Side-chain edits in a minibinder against a Clostridium PRC-barrel domain-containing protein

The starting design was an 89-residue minibinder modelled with three helices against its target, a PRC-barrel domain-containing protein from Clostridium. All structures and outcomes here came from computational prediction, with no assay behind them.

Target sequence: MYRIRDLIGLKVFDSNGKKVGVVCDLAIDYFNGKVMGFIITKKLFSKRDYVDLTNVISLSDTIMTEGVHVHRGLKFSEIKNFDLINKDGHMIGILEDILIDYDFYIRGLIVVSGLVDKFKNGKRVIQLKETILGEESILFFGNKNINMRMIPRKYFG

Starting design: GSGKEGLRMARQMKELFSPEEAEKEAEEISDILIDLINEIYNSPDPKSPENQLALKFLKNIFKEIKKVLPPDNPKIKEIKEALEKVEAV

Predicted starting complex, target first:
Amino acid sequence: MYRIRDLIGLKVFDSNGKKVGVVCDLAIDYFNGKVMGFIITKKLFSKRDYVDLTNVISLSDTIMTEGVHVHRGLKFSEIKNFDLINKDGHMIGILEDILIDYDFYIRGLIVVSGLVDKFKNGKRVIQLKETILGEESILFFGNKNINMRMIPRKYFG
Amino acid sequence: GSGKEGLRMARQMKELFSPEEAEKEAEEISDILIDLINEIYNSPDPKSPENQLALKFLKNIFKEIKKVLPPDNPKIKEIKEALEKVEAV
Repeated sequence: MYRIRDLIGLKVFDSNGKKVGVVCDLAIDYFNGKVMGFIITKKLFSKRDYVDLTNVISLSDTIMTEGVHVHRGLKFSEIKNFDLINKDGHMIGILEDILIDYDFYIRGLIVVSGLVDKFKNGKRVIQLKETILGEESILFFGNKNINMRMIPRKYFG
Repeated sequence: GSGKEGLRMARQMKELFSPEEAEKEAEEISDILIDLINEIYNSPDPKSPENQLALKFLKNIFKEIKKVLPPDNPKIKEIKEALEKVEAV
């Protein structure tokens, strides 16, 4: 599995082998639970900062793309550090990262507990389908089993 | 937060979906809102500070949903009725 953190910093090249940027963010489709593409460092005089997944020729330690376009979709940086609030009105943590499978489907939200869990140093994985994205926070309405689960740090790599 | 000027959910829906697809997604979210409002209504203390904070969040989501749903969509009336019921407690 990937985290967004694992994809940040990948170098991006065009089909001619020319470097076109470095991944600095991801564009996501929150409603269908998938990554749409990569946001890259843009050149000084260009608004082209987006590589759609459908334009990716190869992905390994670098990305090769058929083209670079204007940004679309929700950038992860826009929602990173949002508070997660459960259905009882209690804050359960902040959004730190996203778990992404090798097909670029979102498998969960990585939520860091604040002072409540500092002695246990765990991260929680919250299912995207059990959340509603708000303007400044995320509502979790799922069951207690997922909300209370701790994930060992080695699982995140 | 700044919910009056916030359109993040509605904007992504309109960007990603046709009007018909966006309405369907908004109806699914509306069903979730109705269920959650009813959970607050049936809780031991609907007026608790925690439930009122959750309810405020649900109202803010409803504002975004209304910008996607046609004005005559029945989910708008259903959500309003659920909110009125819980607020009358």

On binder helix 1, Arg8 formed salt bridges with target Glu78 and Glu135, while Met9, Gln12, Met13 and the nearby loop residue Phe17 gathered around target Phe31. Helix 2 lay against target Lys87, Ile132 and Phe141, with binder Glu39 pairing with the lysine. Helix 3 mainly covered the target stretch from Ile132 to Leu139. Each variant was made from, and compared with, the best design so far.

Ile32→Tyr changed a helix 2 residue that rested on target Ile132 and Phe141. The variant ranked worse and was set aside. It could not be placed reliably on the target, so a poor fit for the larger ring was only a possible explanation.

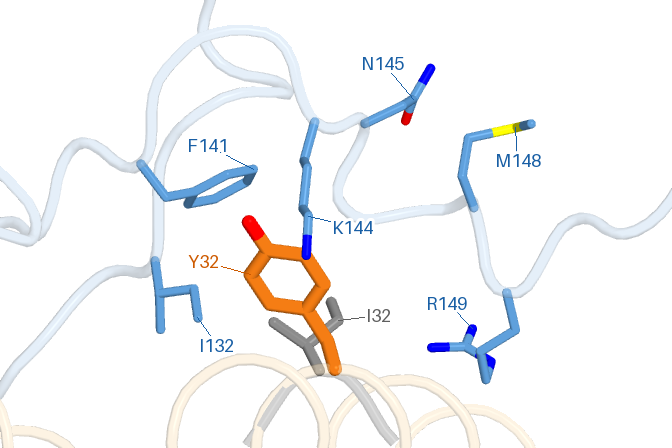
Binder Ile32→Tyr, with the old side chain in gray, the new one in orange and target residues, including Ile132 and Phe141, in blue. Throughout, dashed lines are the polar contacts of just the one model drawn; the discussion ignores those that don't recur across predictions.

On helix 3, Phe57→Trp enlarged a ring that lay across target Gly134, Ser137, Ile138 and Leu139. The edit was predicted to impair binding, and phenylalanine stayed. No dependable binding arrangement emerged; the indole may have been too broad for this surface.

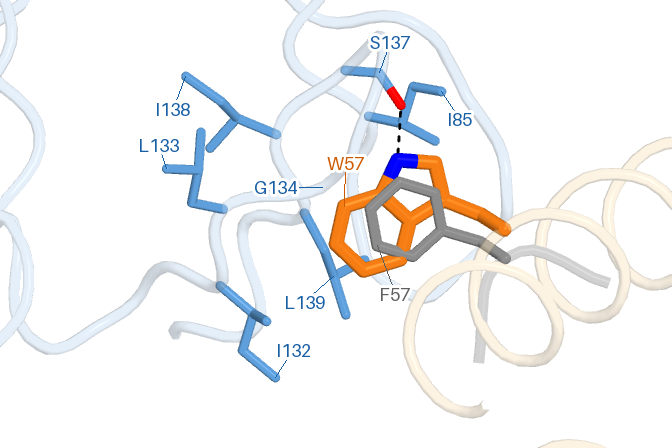
Binder Phe57→Trp beside target Gly134, Ser137, Ile138 and Leu139.

Ile61→Val removed one carbon from a helix 3 side chain touching target Ile132. This variant ranked better and became the best design so far. Valine kept that contact, while binder Phe57 gained one with target Ile132 and binder Gln12 reached target Leu74. Gln12 also lost its hydrogen bond to the target Ile28 backbone, and binder Glu50 left target His90. The smaller residue may have let its neighbours settle differently.

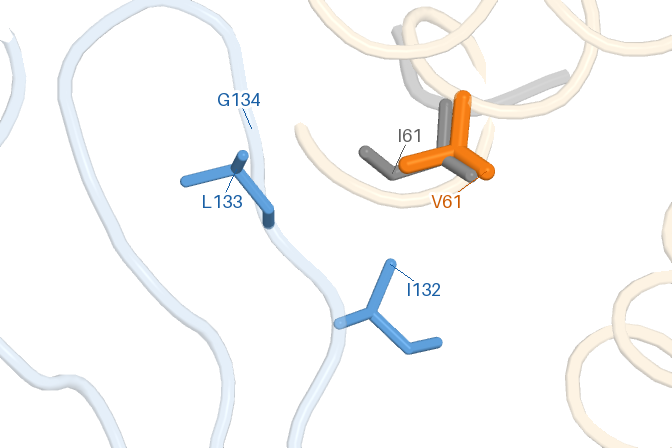
Binder Ile61→Val with target Ile132, Leu133 and Gly134.

Leu16→Trp was made on helix 1, where leucine met target Asp29 and Met36. It ranked far worse and was dropped. The complex was too uncertain to assign contacts, although crowding by the bulky ring was plausible.

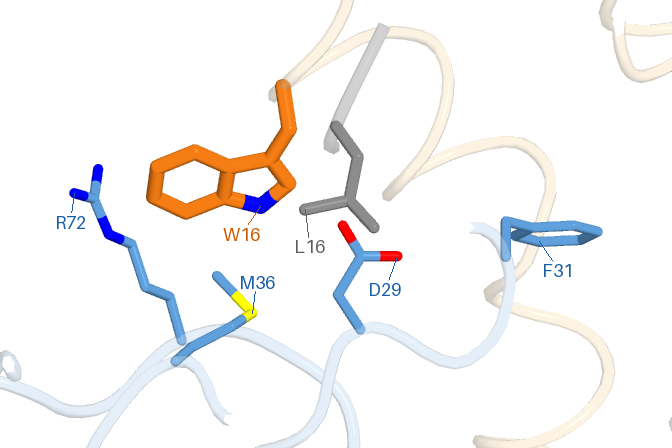
Binder Leu16→Trp near target Asp29, Phe31, Met36 and Arg72.

In the loop after helix 1, Phe17→Tyr added a hydroxyl to a ring that leaned on target Phe31. Predicted binding improved, and the edit was carried forward with Val61. Tyrosine retained the Phe31 contact, lay against target Asp29 and hydrogen-bonded to both Asp29 and Asn32. It probably suited a site where an aromatic side chain has polar neighbours.

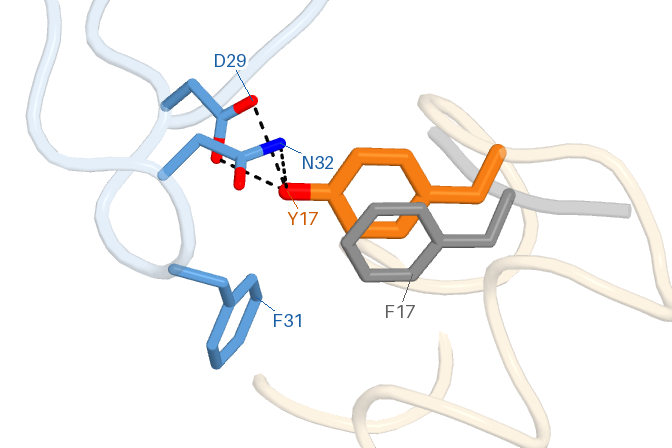
Binder Phe17→Tyr with target Asp29, Phe31 and Asn32.

Leu16→His put a polar ring in place of the binder leucine against target Asp29 and Met36. The edit was predicted to impair binding severely and was not kept. Again no reliable placement was found. Since histidine is much smaller than tryptophan, ring shape or the loss of aliphatic packing may have mattered more than bulk alone.

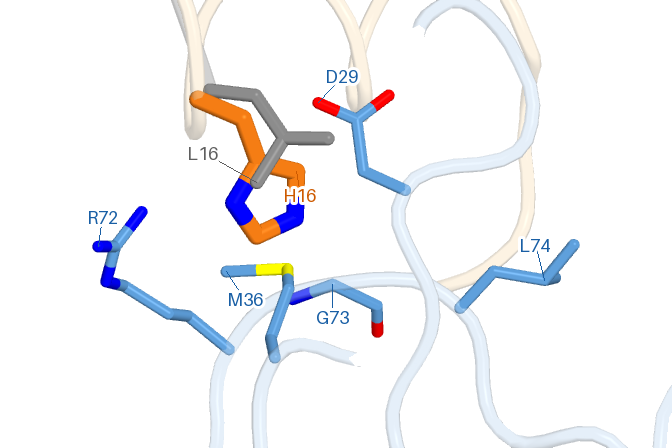
Binder Leu16→His, overlaid on the earlier design's pose, near target Asp29, Met36 and Arg72.

Phe57→Val exchanged the helix 3 ring, by then touching target Ile132, Gly134 and Leu139, for a short branched side chain. The variant ranked far worse and was discarded. Valine only grazed target Ile85, Ser137 and Leu139, and binder Tyr17 lost its packing against target Asp29. Valine was probably too short to cover the patch.

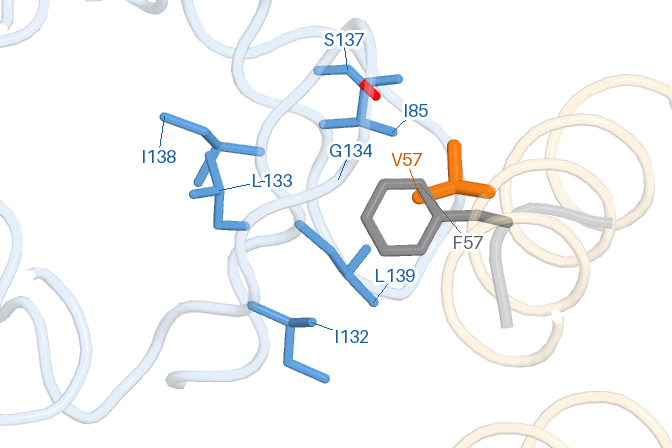
Binder Phe57→Val with target Ile85, Ile132, Gly134, Ser137 and Leu139.

Ile32→Tyr was tried again with binder Tyr17 and Val61 present, the isoleucine still spanning target Ile132 and Phe141. It ranked far worse, so isoleucine remained. Tyrosine held only the Phe141 contact and binder Glu15 lost its packing against target Arg72, although binder Phe57 regained target Ser137 and Ile138. A compact hydrophobic side chain seemed better able to bridge Ile132 and Phe141.

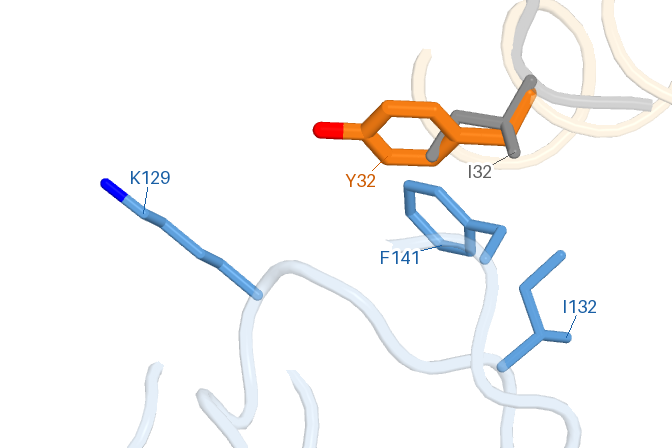
Binder Ile32→Tyr beside target Lys129, Ile132 and Phe141.

Ala54→Val enlarged a helix 3 residue that only brushed target Lys87. A large improvement in binding was predicted, and Val54 joined Tyr17 and Val61 in the best design so far. Valine nestled against target Lys87 and Leu139, and binder Phe57 added contacts with target Ser137 and Ile138. The two extra methyl groups probably filled space between the leucine and the hydrocarbon stem of the lysine.

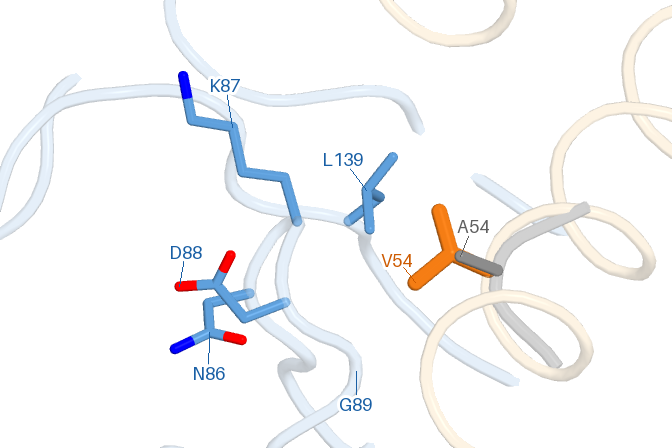
Binder Ala54→Val with target Asn86, Lys87 and Leu139.

Met9→Trp replaced a flexible helix 1 side chain lying on target Phe31. The ranking hardly moved, and methionine was retained. Tryptophan kept Phe31, touched target Leu133 and hydrogen-bonded to its backbone, but binder Tyr17 no longer packed against target Asp29. The gains and the loss may have cancelled.

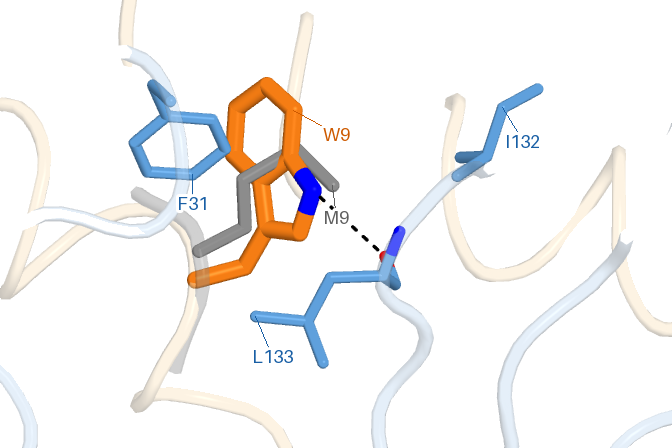
Binder Met9→Trp near target Phe31, Ile132 and Leu133.

Gln12→Arg introduced a charge on helix 1, where glutamine touched target Phe31, Gly73 and Leu74 and hydrogen-bonded to the Leu74 backbone. Predicted binding was about the same, and the edit was not adopted. Arginine instead bonded to the Gly73 backbone and formed a salt bridge with target Glu78. Binder Leu7 gained hydrophobic contacts, but binder Arg8 lost several interactions, including its own bridge to Glu78, suggesting that one arginine had merely displaced the other.

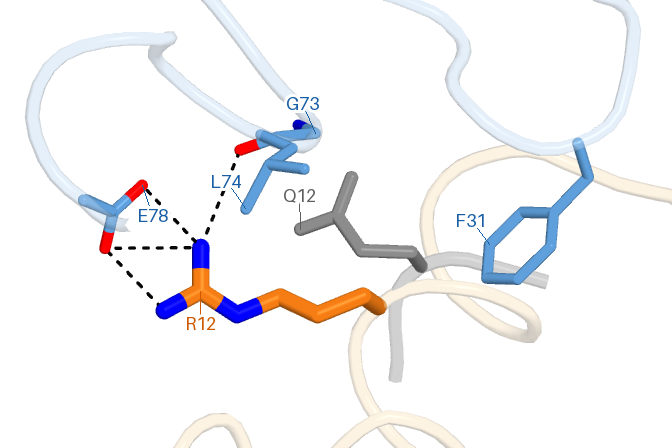
Binder Gln12→Arg with target Phe31, Gly73, Leu74 and Glu78.

On helix 2, Leu33→Ser altered a residue in marginal contact with target Ile132. The variant ranked about level and was not carried forward. Serine was similarly peripheral, while binder Ile29 reached Ile132 and binder Tyr17 bonded to the target Asn32 backbone. The leucine apparently contributed little to the interface.

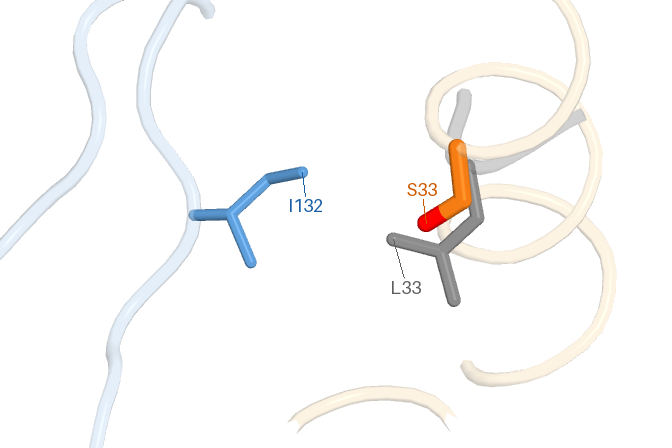
Binder Leu33→Ser beside target Ile132.

Ile29→Val shortened a helix 2 side chain that touched target Phe31. It made little difference to the ranking, and isoleucine stayed. Valine had no consistent target partner, a loss perhaps tolerated because several other binder residues surrounded Phe31.

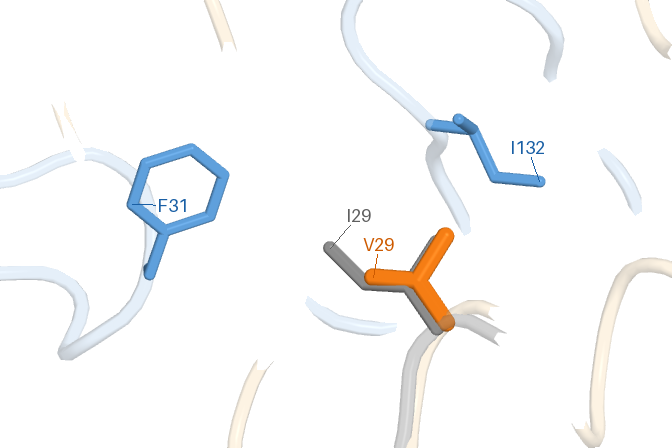
Binder Ile29→Val near target Phe31 and Ile132.

Leu36→Thr placed a smaller, more polar residue where helix 2 met target Lys87 and Phe141. With predicted binding essentially unchanged, leucine was kept. Threonine retained only Lys87, and binder Gln12 and Ile29 drew away from target Phe31. New hydrogen bonds from binder Gln12 and Tyr17 to the target backbone may have compensated.

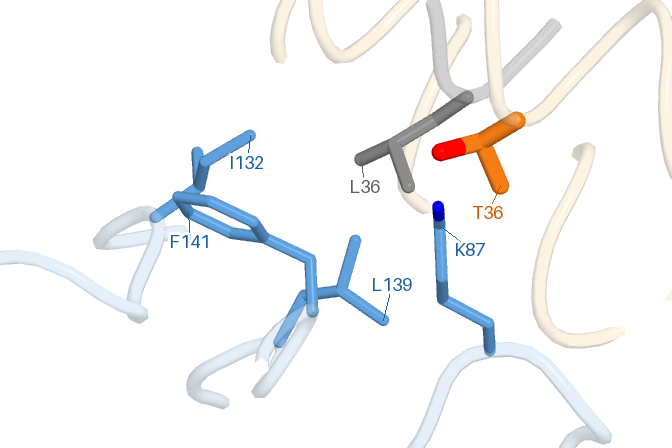
Binder Leu36→Thr with target Lys87, Ile132, Leu139 and Phe141.

Leu16→Ile moved the branch point of the binder side chain resting on target Asp29 and Met36. The two designs ranked about equally, and leucine remained. Isoleucine preserved both contacts. Set beside the tryptophan and histidine variants, this suggested a preference for a medium-sized aliphatic residue.

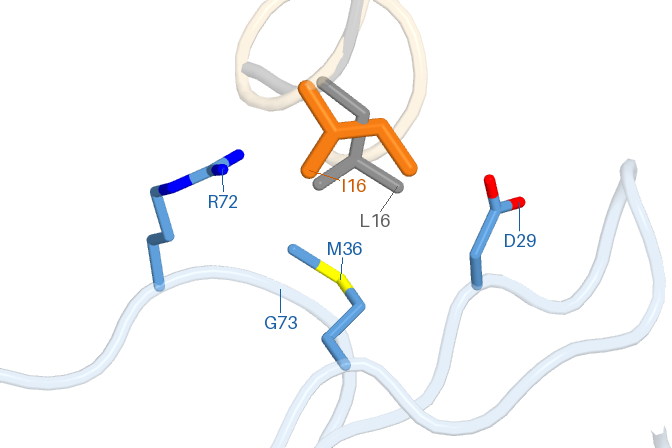
Binder Leu16→Ile near target Asp29, Met36, Arg72 and Gly73.

Glu15→Ile removed a helix 1 charge that lay against target Arg72 and hydrogen-bonded to the target Gly73 backbone. No clear change in binding was predicted, and the edit was left out. Isoleucine touched both residues and bonded to Arg72 through its own backbone, which may have made up for the lost interaction.

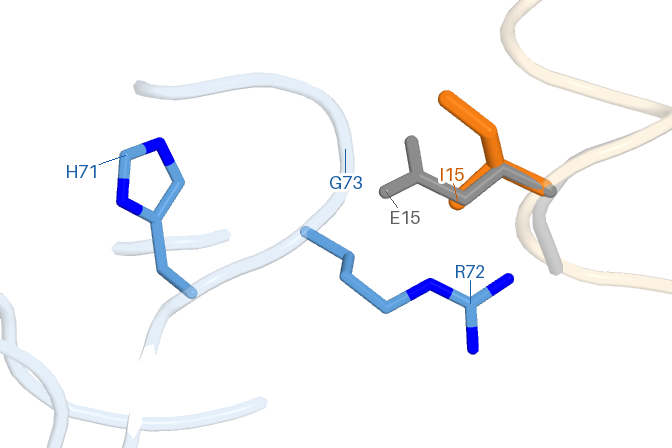
Binder Glu15→Ile with target His71, Arg72 and Gly73.

Glu5→Gln neutralized a residue in the binder's N-terminal loop that had no persistent target contact. The variant ranked much the same and was not retained. Glutamine only skimmed target Glu135, so the position was probably too peripheral for its charge to matter.

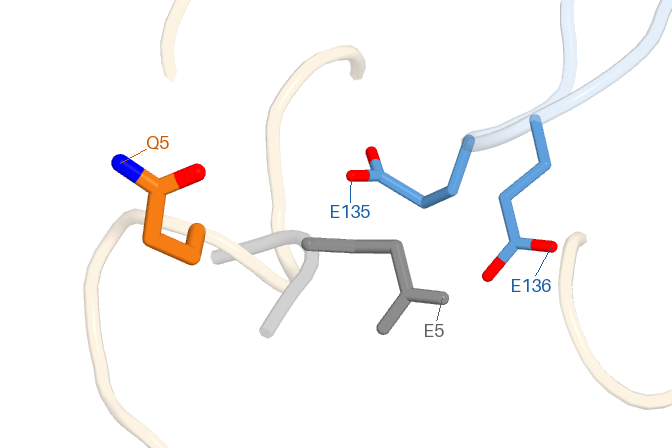
Binder Glu5→Gln beside target Glu135 and Glu136.

Phe57→Val was repeated with binder Val54 present and the ring covering target Ile132, Gly134, Ser137, Ile138 and Leu139. It ranked worse, leaving phenylalanine in place. Valine made only glancing contact with Ser137 and Leu139. Binder Leu58 came against Leu139, but apparently could not replace the ring's coverage.

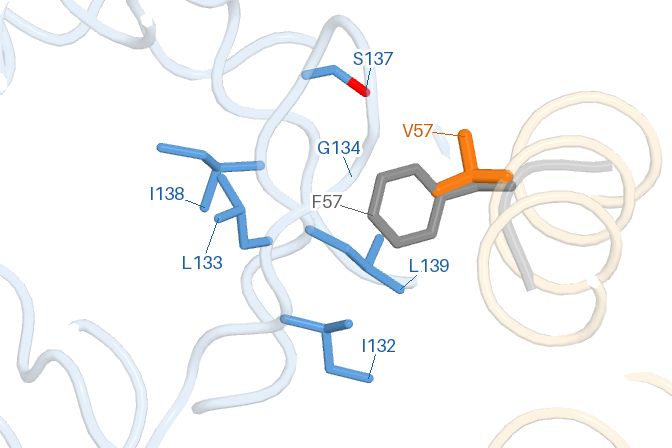
Binder Phe57→Val with target Ile132, Gly134, Ser137, Ile138 and Leu139.

The best design overall carried Phe17→Tyr/Ala54→Val/Ile61→Val. It ranked far better than the starting design, and its interface was predicted with confidence.

Final design: GSGKEGLRMARQMKELYSPEEAEKEAEEISDILIDLINEIYNSPDPKSPENQLVLKFLKNVFKEIKKVLPPDNPKIKEIKEALEKVEAV

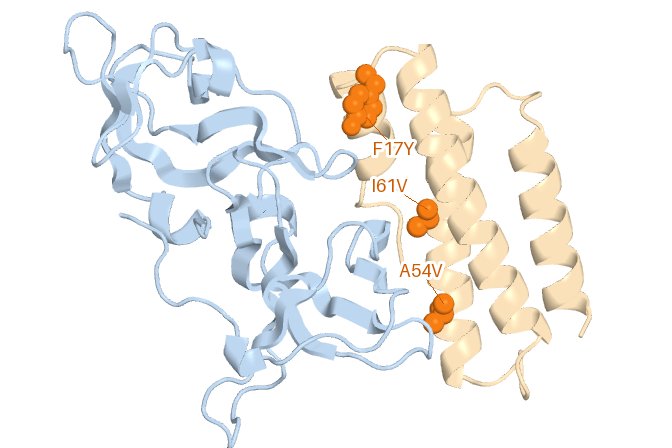
The whole final complex, with the target in pale blue, the binder in pale orange and the side chains from Phe17→Tyr/Ala54→Val/Ile61→Val as orange spheres.

The predictions favored closely sized hydrophobic side chains over the target's strand residues and adjoining loops: binder Val54 against target Lys87 and Leu139, binder Phe57 across target Ile132 to Leu139, binder Val61 on target Ile132, and binder Ile32 between target Ile132 and Phe141. Around target Asp29 and Phe31, they favored leucine or isoleucine at binder position 16 and a hydrogen-bonding tyrosine at 17. The salt bridges of binder Arg8 and Glu39 persisted in the final design, although neither residue was edited. Binder positions 5, 9, 12, 15, 29, 33 and 36 each tolerated the one substitution tried, without clear benefit. For predicted binding, the residues to avoid in the binder were tryptophan or histidine at 16, tyrosine at 32, and either the smaller valine or the larger tryptophan at 57.